# Nanobody edits against a DUF6471 domain

The target was a DUF6471 domain-containing protein from Pseudomonadota, and the sequence used may represent one domain of it.

Target sequence: MVDWYQVAGNVLRAELARQGISYRQLATLLAGIGVSETQRSIANKMSRGSFSFAFFLQCMRALGRMDFRVDLTDIS

The site was mainly helical, with adjoining loops, and mixed nonpolar side chains with glutamines and arginines. The binder was a 125-residue nanobody, numbered sequentially along its chain rather than by an antibody scheme.

Starting design: QVQLVESGGGLVQAGGSLRLSCAASGRTFNLKIMGWFRQAPGKEREFVAAINLSDGSTYYADSVKGRFTISRDNAKNTVYLQMNSLKPEDTAVYYCAANPSVLVPFEKSEYVLYWGQGTQVTVSS

Here is the predicted structure of the unmutated complex.
Amino acid sequence: MVDWYQVAGNVLRAELARQGISYRQLATLLAGIGVSETQRSIANKMSRGSFSFAFFLQCMRALGRMDFRVDLTDIS
Amino acid sequence: QVQLVESGGGLVQAGGSLRLSCAASGRTFNLKIMGWFRQAPGKEREFVAAINLSDGSTYYADSVKGRFTISRDNAKNTVYLQMNSLKPEDTAVYYCAANPSVLVPFEKSEYVLYWGQGTQVTVSS
Repeated sequence: MVDWYQVAGNVLRAELARQGISYRQLATLLAGIGVSETQRSIANKMSRGSFSFAFFLQCMRALGRMDFRVDLTDIS
Repeated sequence: QVQLVESGGGLVQAGGSLRLSCAASGRTFNLKIMGWFRQAPGKEREFVAAINLSDGSTYYADSVKGRFTISRDNAKNTVYLQMNSLKPEDTAVYYCAANPSVLVPFEKSEYVLYWGQGTQVTVSS
């Protein structure tokens, strides 16, 4: 059985790891685009994996990713 | 991570020129904007100039327009600040700065992720 919340968290964590950006740094960038998040709130969202798609989009924009693709091949 | 290393600071007489360099290394593929801030003793760190690494657009603080020019090398790993017609009030530690997104305001130091260690520029009268 696939834990889709775990998959969602892993997708976002993988992008942060690819860029070498911490949750604290992500909070800094999000604040710059008008999104108020704390390091702790981000960590909780990543752990639960139940964050909104809007939050995901905010993160991609703050990280400078103008195009993002998710590969679902290896999840099934 | 990204590492930023400044060079080119020094002592110069008023009216003189200096050229600062900042070399970026590490995970530079995600950098979209680079630039310069400065901090004089007892003052807050202030924006000087920035360059959008994707399209080459440049931005300047009003206090340096017409005197300073920011530019980049072809590989987009090094930025330069040509400082002409220097004044004693330009004396400061100059910091290289960089961010992964042009959508995050760069002129506000609190939103800048990556900083160099700074290079001293001193303009004597």

All structures and outcomes were computed, and none was confirmed by experiment.

In the starting design, R27 of the binder's CDR1 hydrogen-bonded to the backbone of target A17 and R18, while N30 rested against target Q19. CDR3 supplied the remaining contacts, spanning target Q25 to G32 as well as R61 and M66. Each trial edited the best design so far, called the parent.

## Trial 1. N99L and L103F

With N99L and L103F in CDR3, the nanobody was expected to be a much stronger binder. Position 99 only grazed target L29 as either residue, and F103 lay against target R61 and M66, as leucine had. Elsewhere, binder L113 gained target I21 and binder V104 lost target G32.

A phenyl ring may cover methionine and the aliphatic stretch of arginine more fully, and L99 may have helped shape the loop, but their contributions could not be separated. Both edits were carried forward.

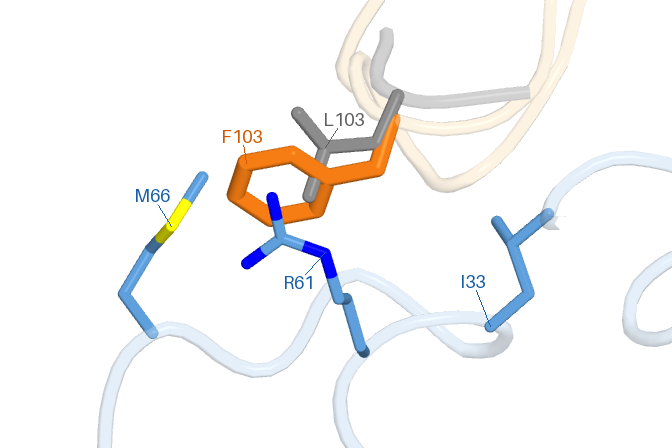
L103F beside target I33, R61 and M66, with the old side chain in gray, the new one in orange and target residues in blue. Each close-up shows one of several predicted models, with close polar atoms joined by dashes; some don't hold up in repeat predictions, and the text doesn't count them.

## Trial 2. S109A

S109A in CDR3 gave an equally good predicted binder. Neither serine nor alanine made lasting contact with the target, suggesting that the hydroxyl mattered little. The parent was retained.

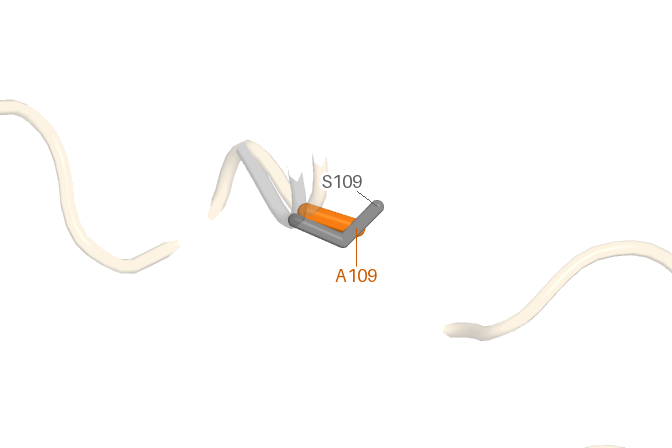
S109A, with no target residue near enough to be drawn.

## Trial 3. V112I

The CDR3 edit V112I made the design more likely to bind, by the model. Neither residue steadily touched the target, so the contacts did not explain the gain. The extra methylene may have supported the neighboring binder residues Y111 and L113, which did touch it. This variant became the parent.

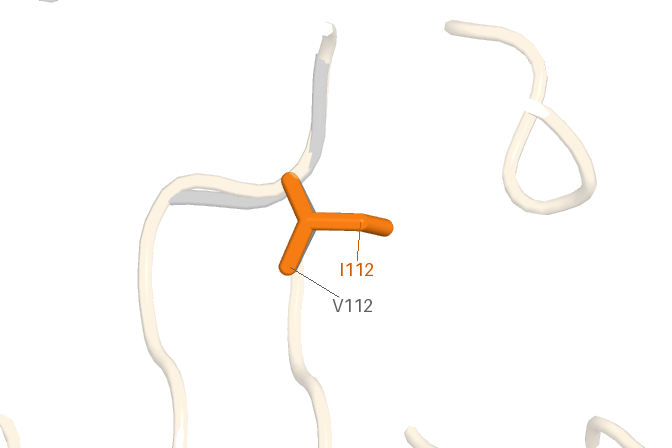
V112I, with no target residue in drawing range.

## Trial 4. F103Y and Y111D

Combining F103Y and Y111D in CDR3 produced a far poorer predicted binder. In the parent, F103 met target R61 and M66, and Y111 covered target A31 and G32. The variant could not be placed reliably, so its contacts were unknown.

Aspartate would bring a short, charged group to a nonpolar helix surface, a plausible liability, although this trial alone could not assign the loss. Neither edit was kept.

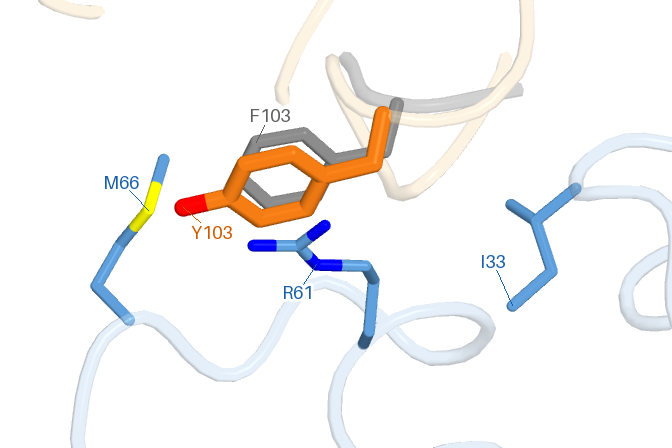
F103Y near target I33, R61 and M66.

## Trial 5. F103A and Y111L

The variant carrying F103A and Y111L was expected to be a weaker binder. A103 still reached target R61 but lost M66, and L111 kept target G32 but lost A31. Binder L113 also left target T28. Both replacements were smaller, so reduced surface coverage was a reasonable explanation. The parent stood.

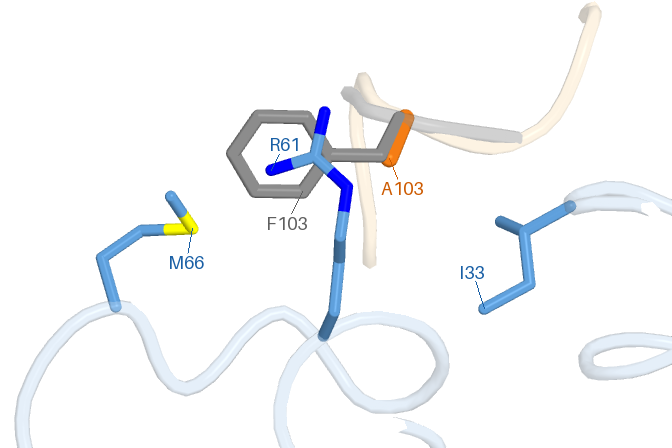
F103A alongside target I33, R61 and M66.

## Trial 6. E107D

After E107D in CDR3, the design was about as likely to bind as the parent, by the model. The edit shortened the side chain and preserved its charge at a position with no persistent target contact in either form. It was not adopted in this trial.

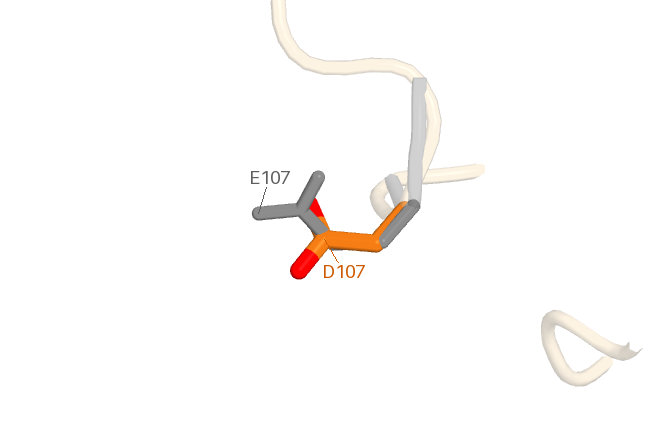
E107D, with no target residue close enough to show.

## Trial 7. Y111L

Y111L on its own yielded a poorer predicted binder. Tyrosine had spanned target A31 and G32, whereas leucine reached only G32. Alanine and glycine leave a shallow patch on a helix, which a broad ring probably covers better than a branched side chain.

This edit could have accounted for the decline in trial 5, leaving the cost of F103A uncertain. Y111 was retained.

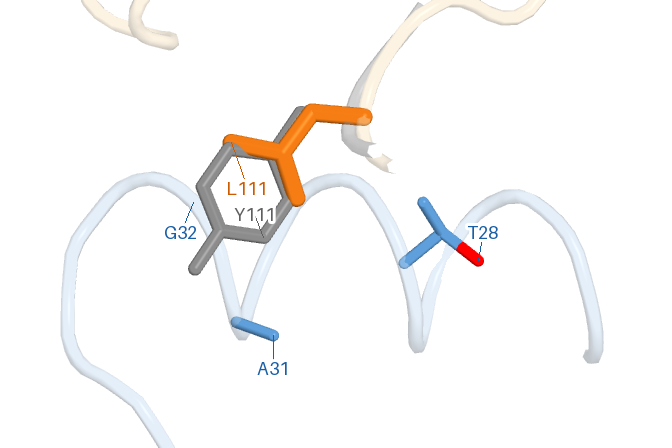
Y111L against target T28, A31 and G32.

## Trial 8. R27V and F103E

R27V in CDR1 together with F103E in CDR3 left the nanobody less likely to bind, by the model. R27 had hydrogen-bonded to the backbone of target A17 and R18 and lain against Q19 and G20. Valine, which has no side-chain donor, kept only the Q19 contact.

E103 maintained contact with target R61 and M66 and added a salt bridge to R61. That pairing apparently did not offset the lost hydrogen bonds, the lost ring, or both. The edits were discarded.

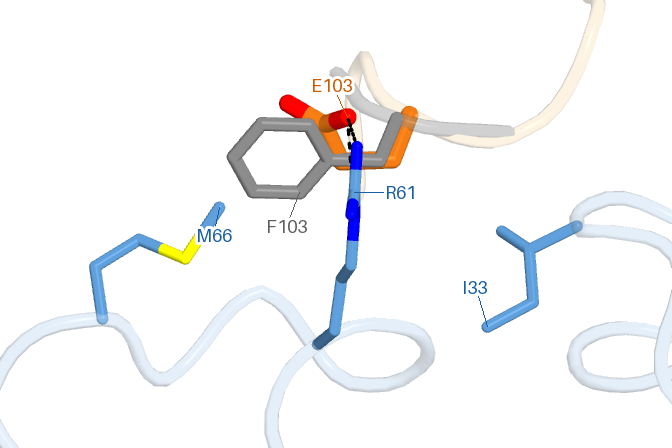
F103E next to target I33, R61 and M66.

## Trial 9. L99I and S101V

A much weaker binder was expected from the CDR3 pair L99I and S101V. In the parent, L99 skimmed target L29 and S101 hydrogen-bonded to the backbone of target R61. No dependable pose emerged for the variant.

Valine lacks serine's hydroxyl, and both new residues branch at the beta carbon, which might have strained the loop. The parent was unchanged.

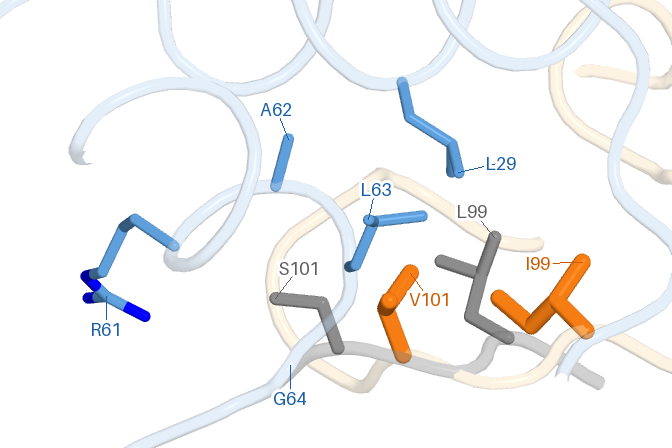
S101V and L99I with target L29, R61, A62, L63 and G64.

## Trial 10. F103Y

Alone, F103Y made neither a better nor a poorer predicted binder. Tyrosine sat against target R61 and M66 just as phenylalanine had, so the added hydroxyl appeared to be tolerated. This pointed to Y111D as the likely cause of the loss in trial 4. F103 stayed in place.

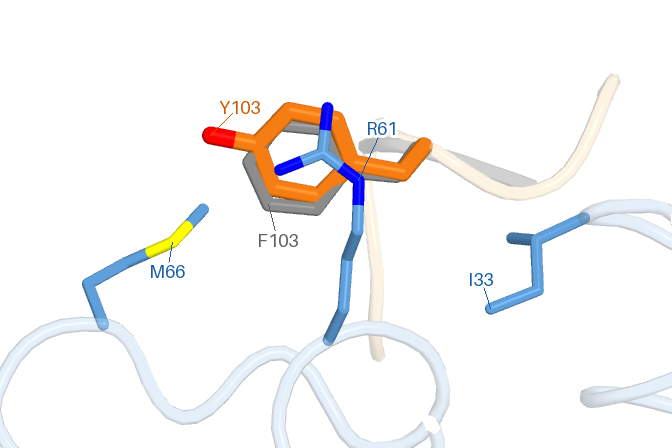
F103Y with target I33, R61 and M66.

## Trial 11. R27L and S101N

With R27L in CDR1 and S101N in CDR3, the design was far less likely to bind, by the model. L27 lost arginine's backbone hydrogen bonds and only brushed target R18, Q19 and G20. N101 bonded to the backbone of target A62 instead of R61, and binder V104 shifted from target L29 to G32.

The longer asparagine may have displaced CDR3 while leucine loosened CDR1, but neither effect was isolated. Both edits were dropped.

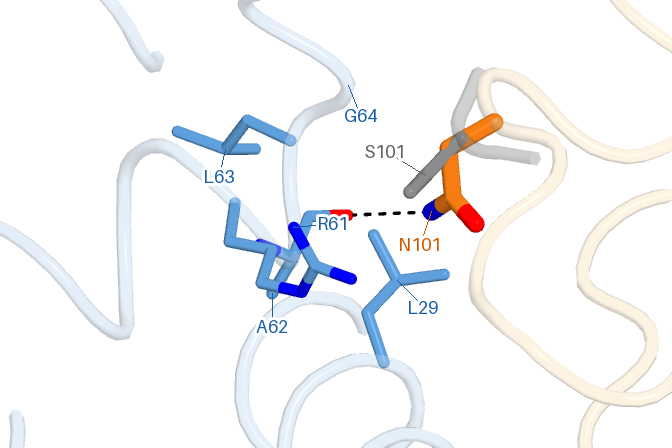
S101N near target L29, R61, A62, L63 and G64.

## Trial 12. N30R and F103E

Pairing N30R in CDR1 with F103E gave a much poorer predicted binder. R30 touched target Q19, as asparagine had, and found no new partner, while binder F29 lost target R18. E103 again formed a salt bridge with target R61, but this time lost M66.

The bulkier, charged residue may have disturbed CDR1, and glutamate may have suited the methionine surface poorly. The parent was kept.

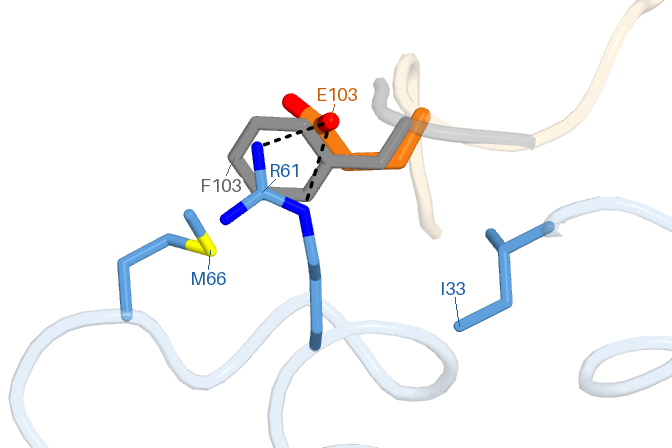
F103E beside target I33, R61 and M66.

## Trial 13. V102P and E107D

The CDR3 edits V102P and E107D were expected to make a stronger binder. V102 had hardly reached target M66, whereas P102 packed against it, and binder S101 gained contact with target A62. Position 107 remained without a steady partner.

Because E107D alone had been neutral in trial 6, proline was the probable source of the gain. Its ring offers nonpolar surface and restricts the backbone, which may have held the loop against M66. Both edits entered the parent.

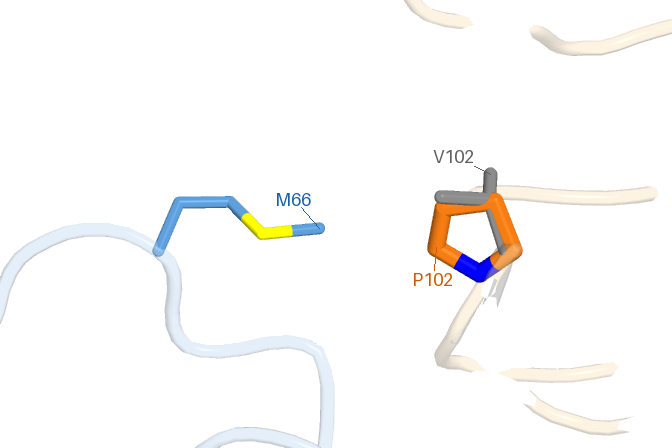
V102P next to target M66.

## Trial 14. P100L and F103E

Introducing P100L and F103E into CDR3 made binding much less likely, by the model. P100 had rested on target L29, while L100 met I21 and L63 instead. E103 formed its salt bridge with target R61 but lost M66.

Binder S101 and P102 lost their packing with target A62 and M66, respectively. In CDR1, K32 lost a hydrogen bond to the backbone of target G64, although R27 gained one to that of R18. These scattered changes suggested that the loops had shifted, and neither edit was kept.

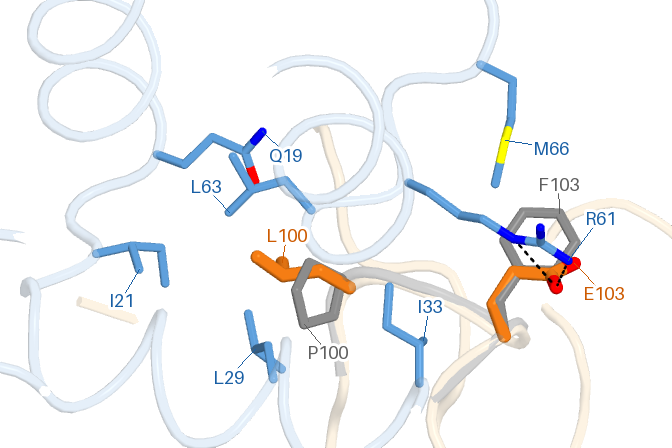
P100L and F103E among target Q19, I21, L29, R61, L63 and M66.

## Trial 15. N30Y and L113D

N30Y in CDR1 plus L113D in CDR3 resulted in a far poorer predicted binder. N30 had adjoined target Q19, and L113 had nestled among target I21, Q25, T28 and L29. The variant's placement was too uncertain to assign contacts.

Burying aspartate in that largely nonpolar patch would probably be costly, and tyrosine may also have crowded CDR1. The parent was retained.

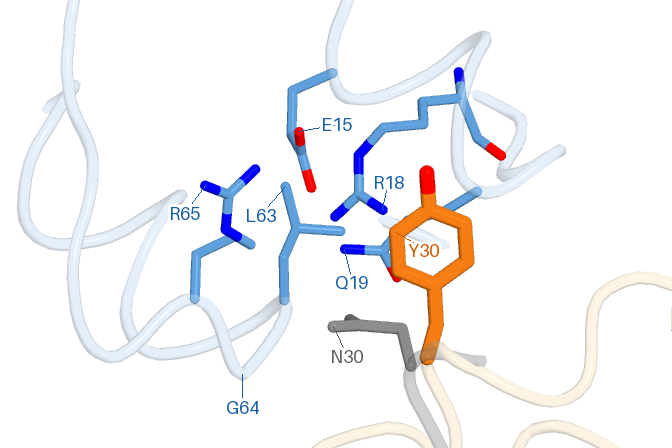
N30Y near target R18, Q19, L63 and G64, with the variant superimposed on the parent's pose.

## Trial 16. V104T and E110I

The design with V104T and E110I in CDR3 was expected to be a much weaker binder. In the parent, V104 lay against target L29, and E110 only just reached target T28. The model found no convincing arrangement for the variant.

Threonine would put a hydroxyl against leucine, while isoleucine would replace a peripheral charge with hydrophobic surface. Either could have contributed, and both were discarded.

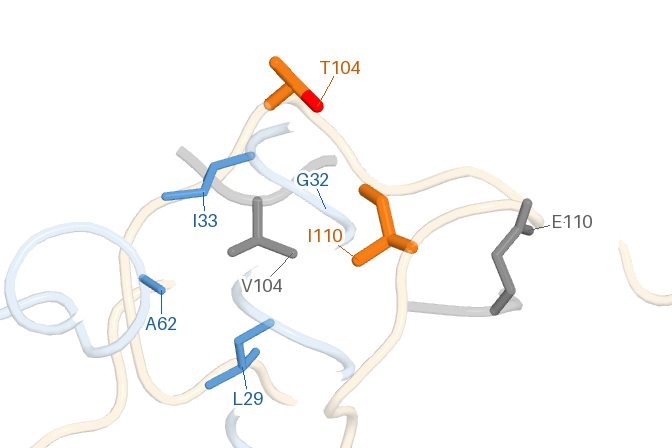
V104T and E110I overlaid on the parent's pose, with target L29, G32, I33 and A62.

## Trial 17. P100F and L113Q

P100F and L113Q in CDR3 left a far poorer predicted binder. F100 contacted target Q19 rather than L29. Q113 kept target I21 and hydrogen-bonded to Q19, but lost Q25, T28 and L29.

Binder Y114 gained a hydrogen bond to the backbone of target Q19, and binder V104 and Y111 picked up target G32 and T28, respectively. Meanwhile, binder R27 lost target A17 and G20, and binder N30 lost target Q19. The new contacts apparently could not replace the packing around L29 and the CDR1 attachment. The parent stood.

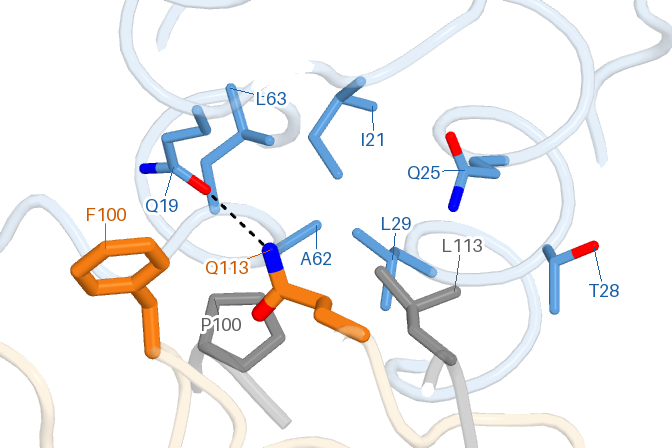
L113Q and P100F with target Q19, I21, Q25, T28 and L29.

## Final design

The best design came from trial 13 and carried N99L, V102P, L103F, E107D and V112I. It was a far better predicted binder than the starting design, and its interface was modelled with confidence.

Final sequence: QVQLVESGGGLVQAGGSLRLSCAASGRTFNLKIMGWFRQAPGKEREFVAAINLSDGSTYYADSVKGRFTISRDNAKNTVYLQMNSLKPEDTAVYYCAALPSPFVPFDKSEYILYWGQGTQVTVSS

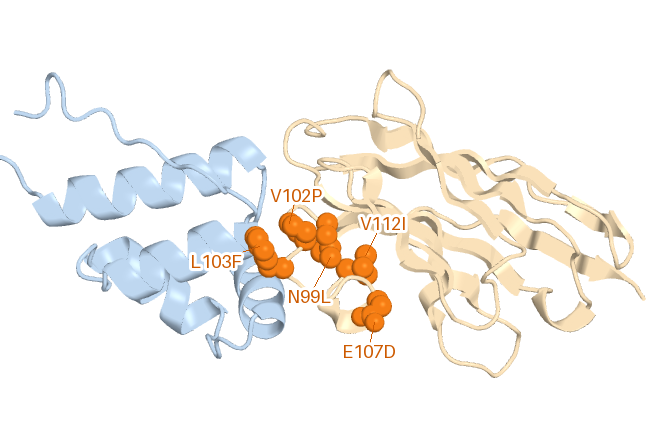
The final complex, with the target in pale blue, the binder in pale orange and side chains that differ from the start as orange spheres.

## What the target wants from a binder

The predictions favored nonpolar CDR3 packing on the helical face of the target: binder P100 and V104 on L29, P105 on G32, L113 among I21, Q25, T28 and L29, and a broad ring at 111 over A31 and G32. Near target R61 and M66, they favored proline at binder position 102 and either phenylalanine or tyrosine at 103. Binder L99 and I112 accompanied gains despite little or no target contact, whereas conservative edits at 107 and 109 made no difference.

The favored polar contacts were to the target backbone, from binder R27 to A17, K32 to G64 and S101 to R61. Glutamate at 103 paired with target R61, yet every variant containing it was predicted to be poorer.

The predictions also argued against leucine or aspartate at 111, polar residues at 104 and 113, aliphatic replacements for R27, and larger side chains at 30, 100 and 101. Of these, only Y111L was tested alone, so the other cautions remained inferences from paired edits.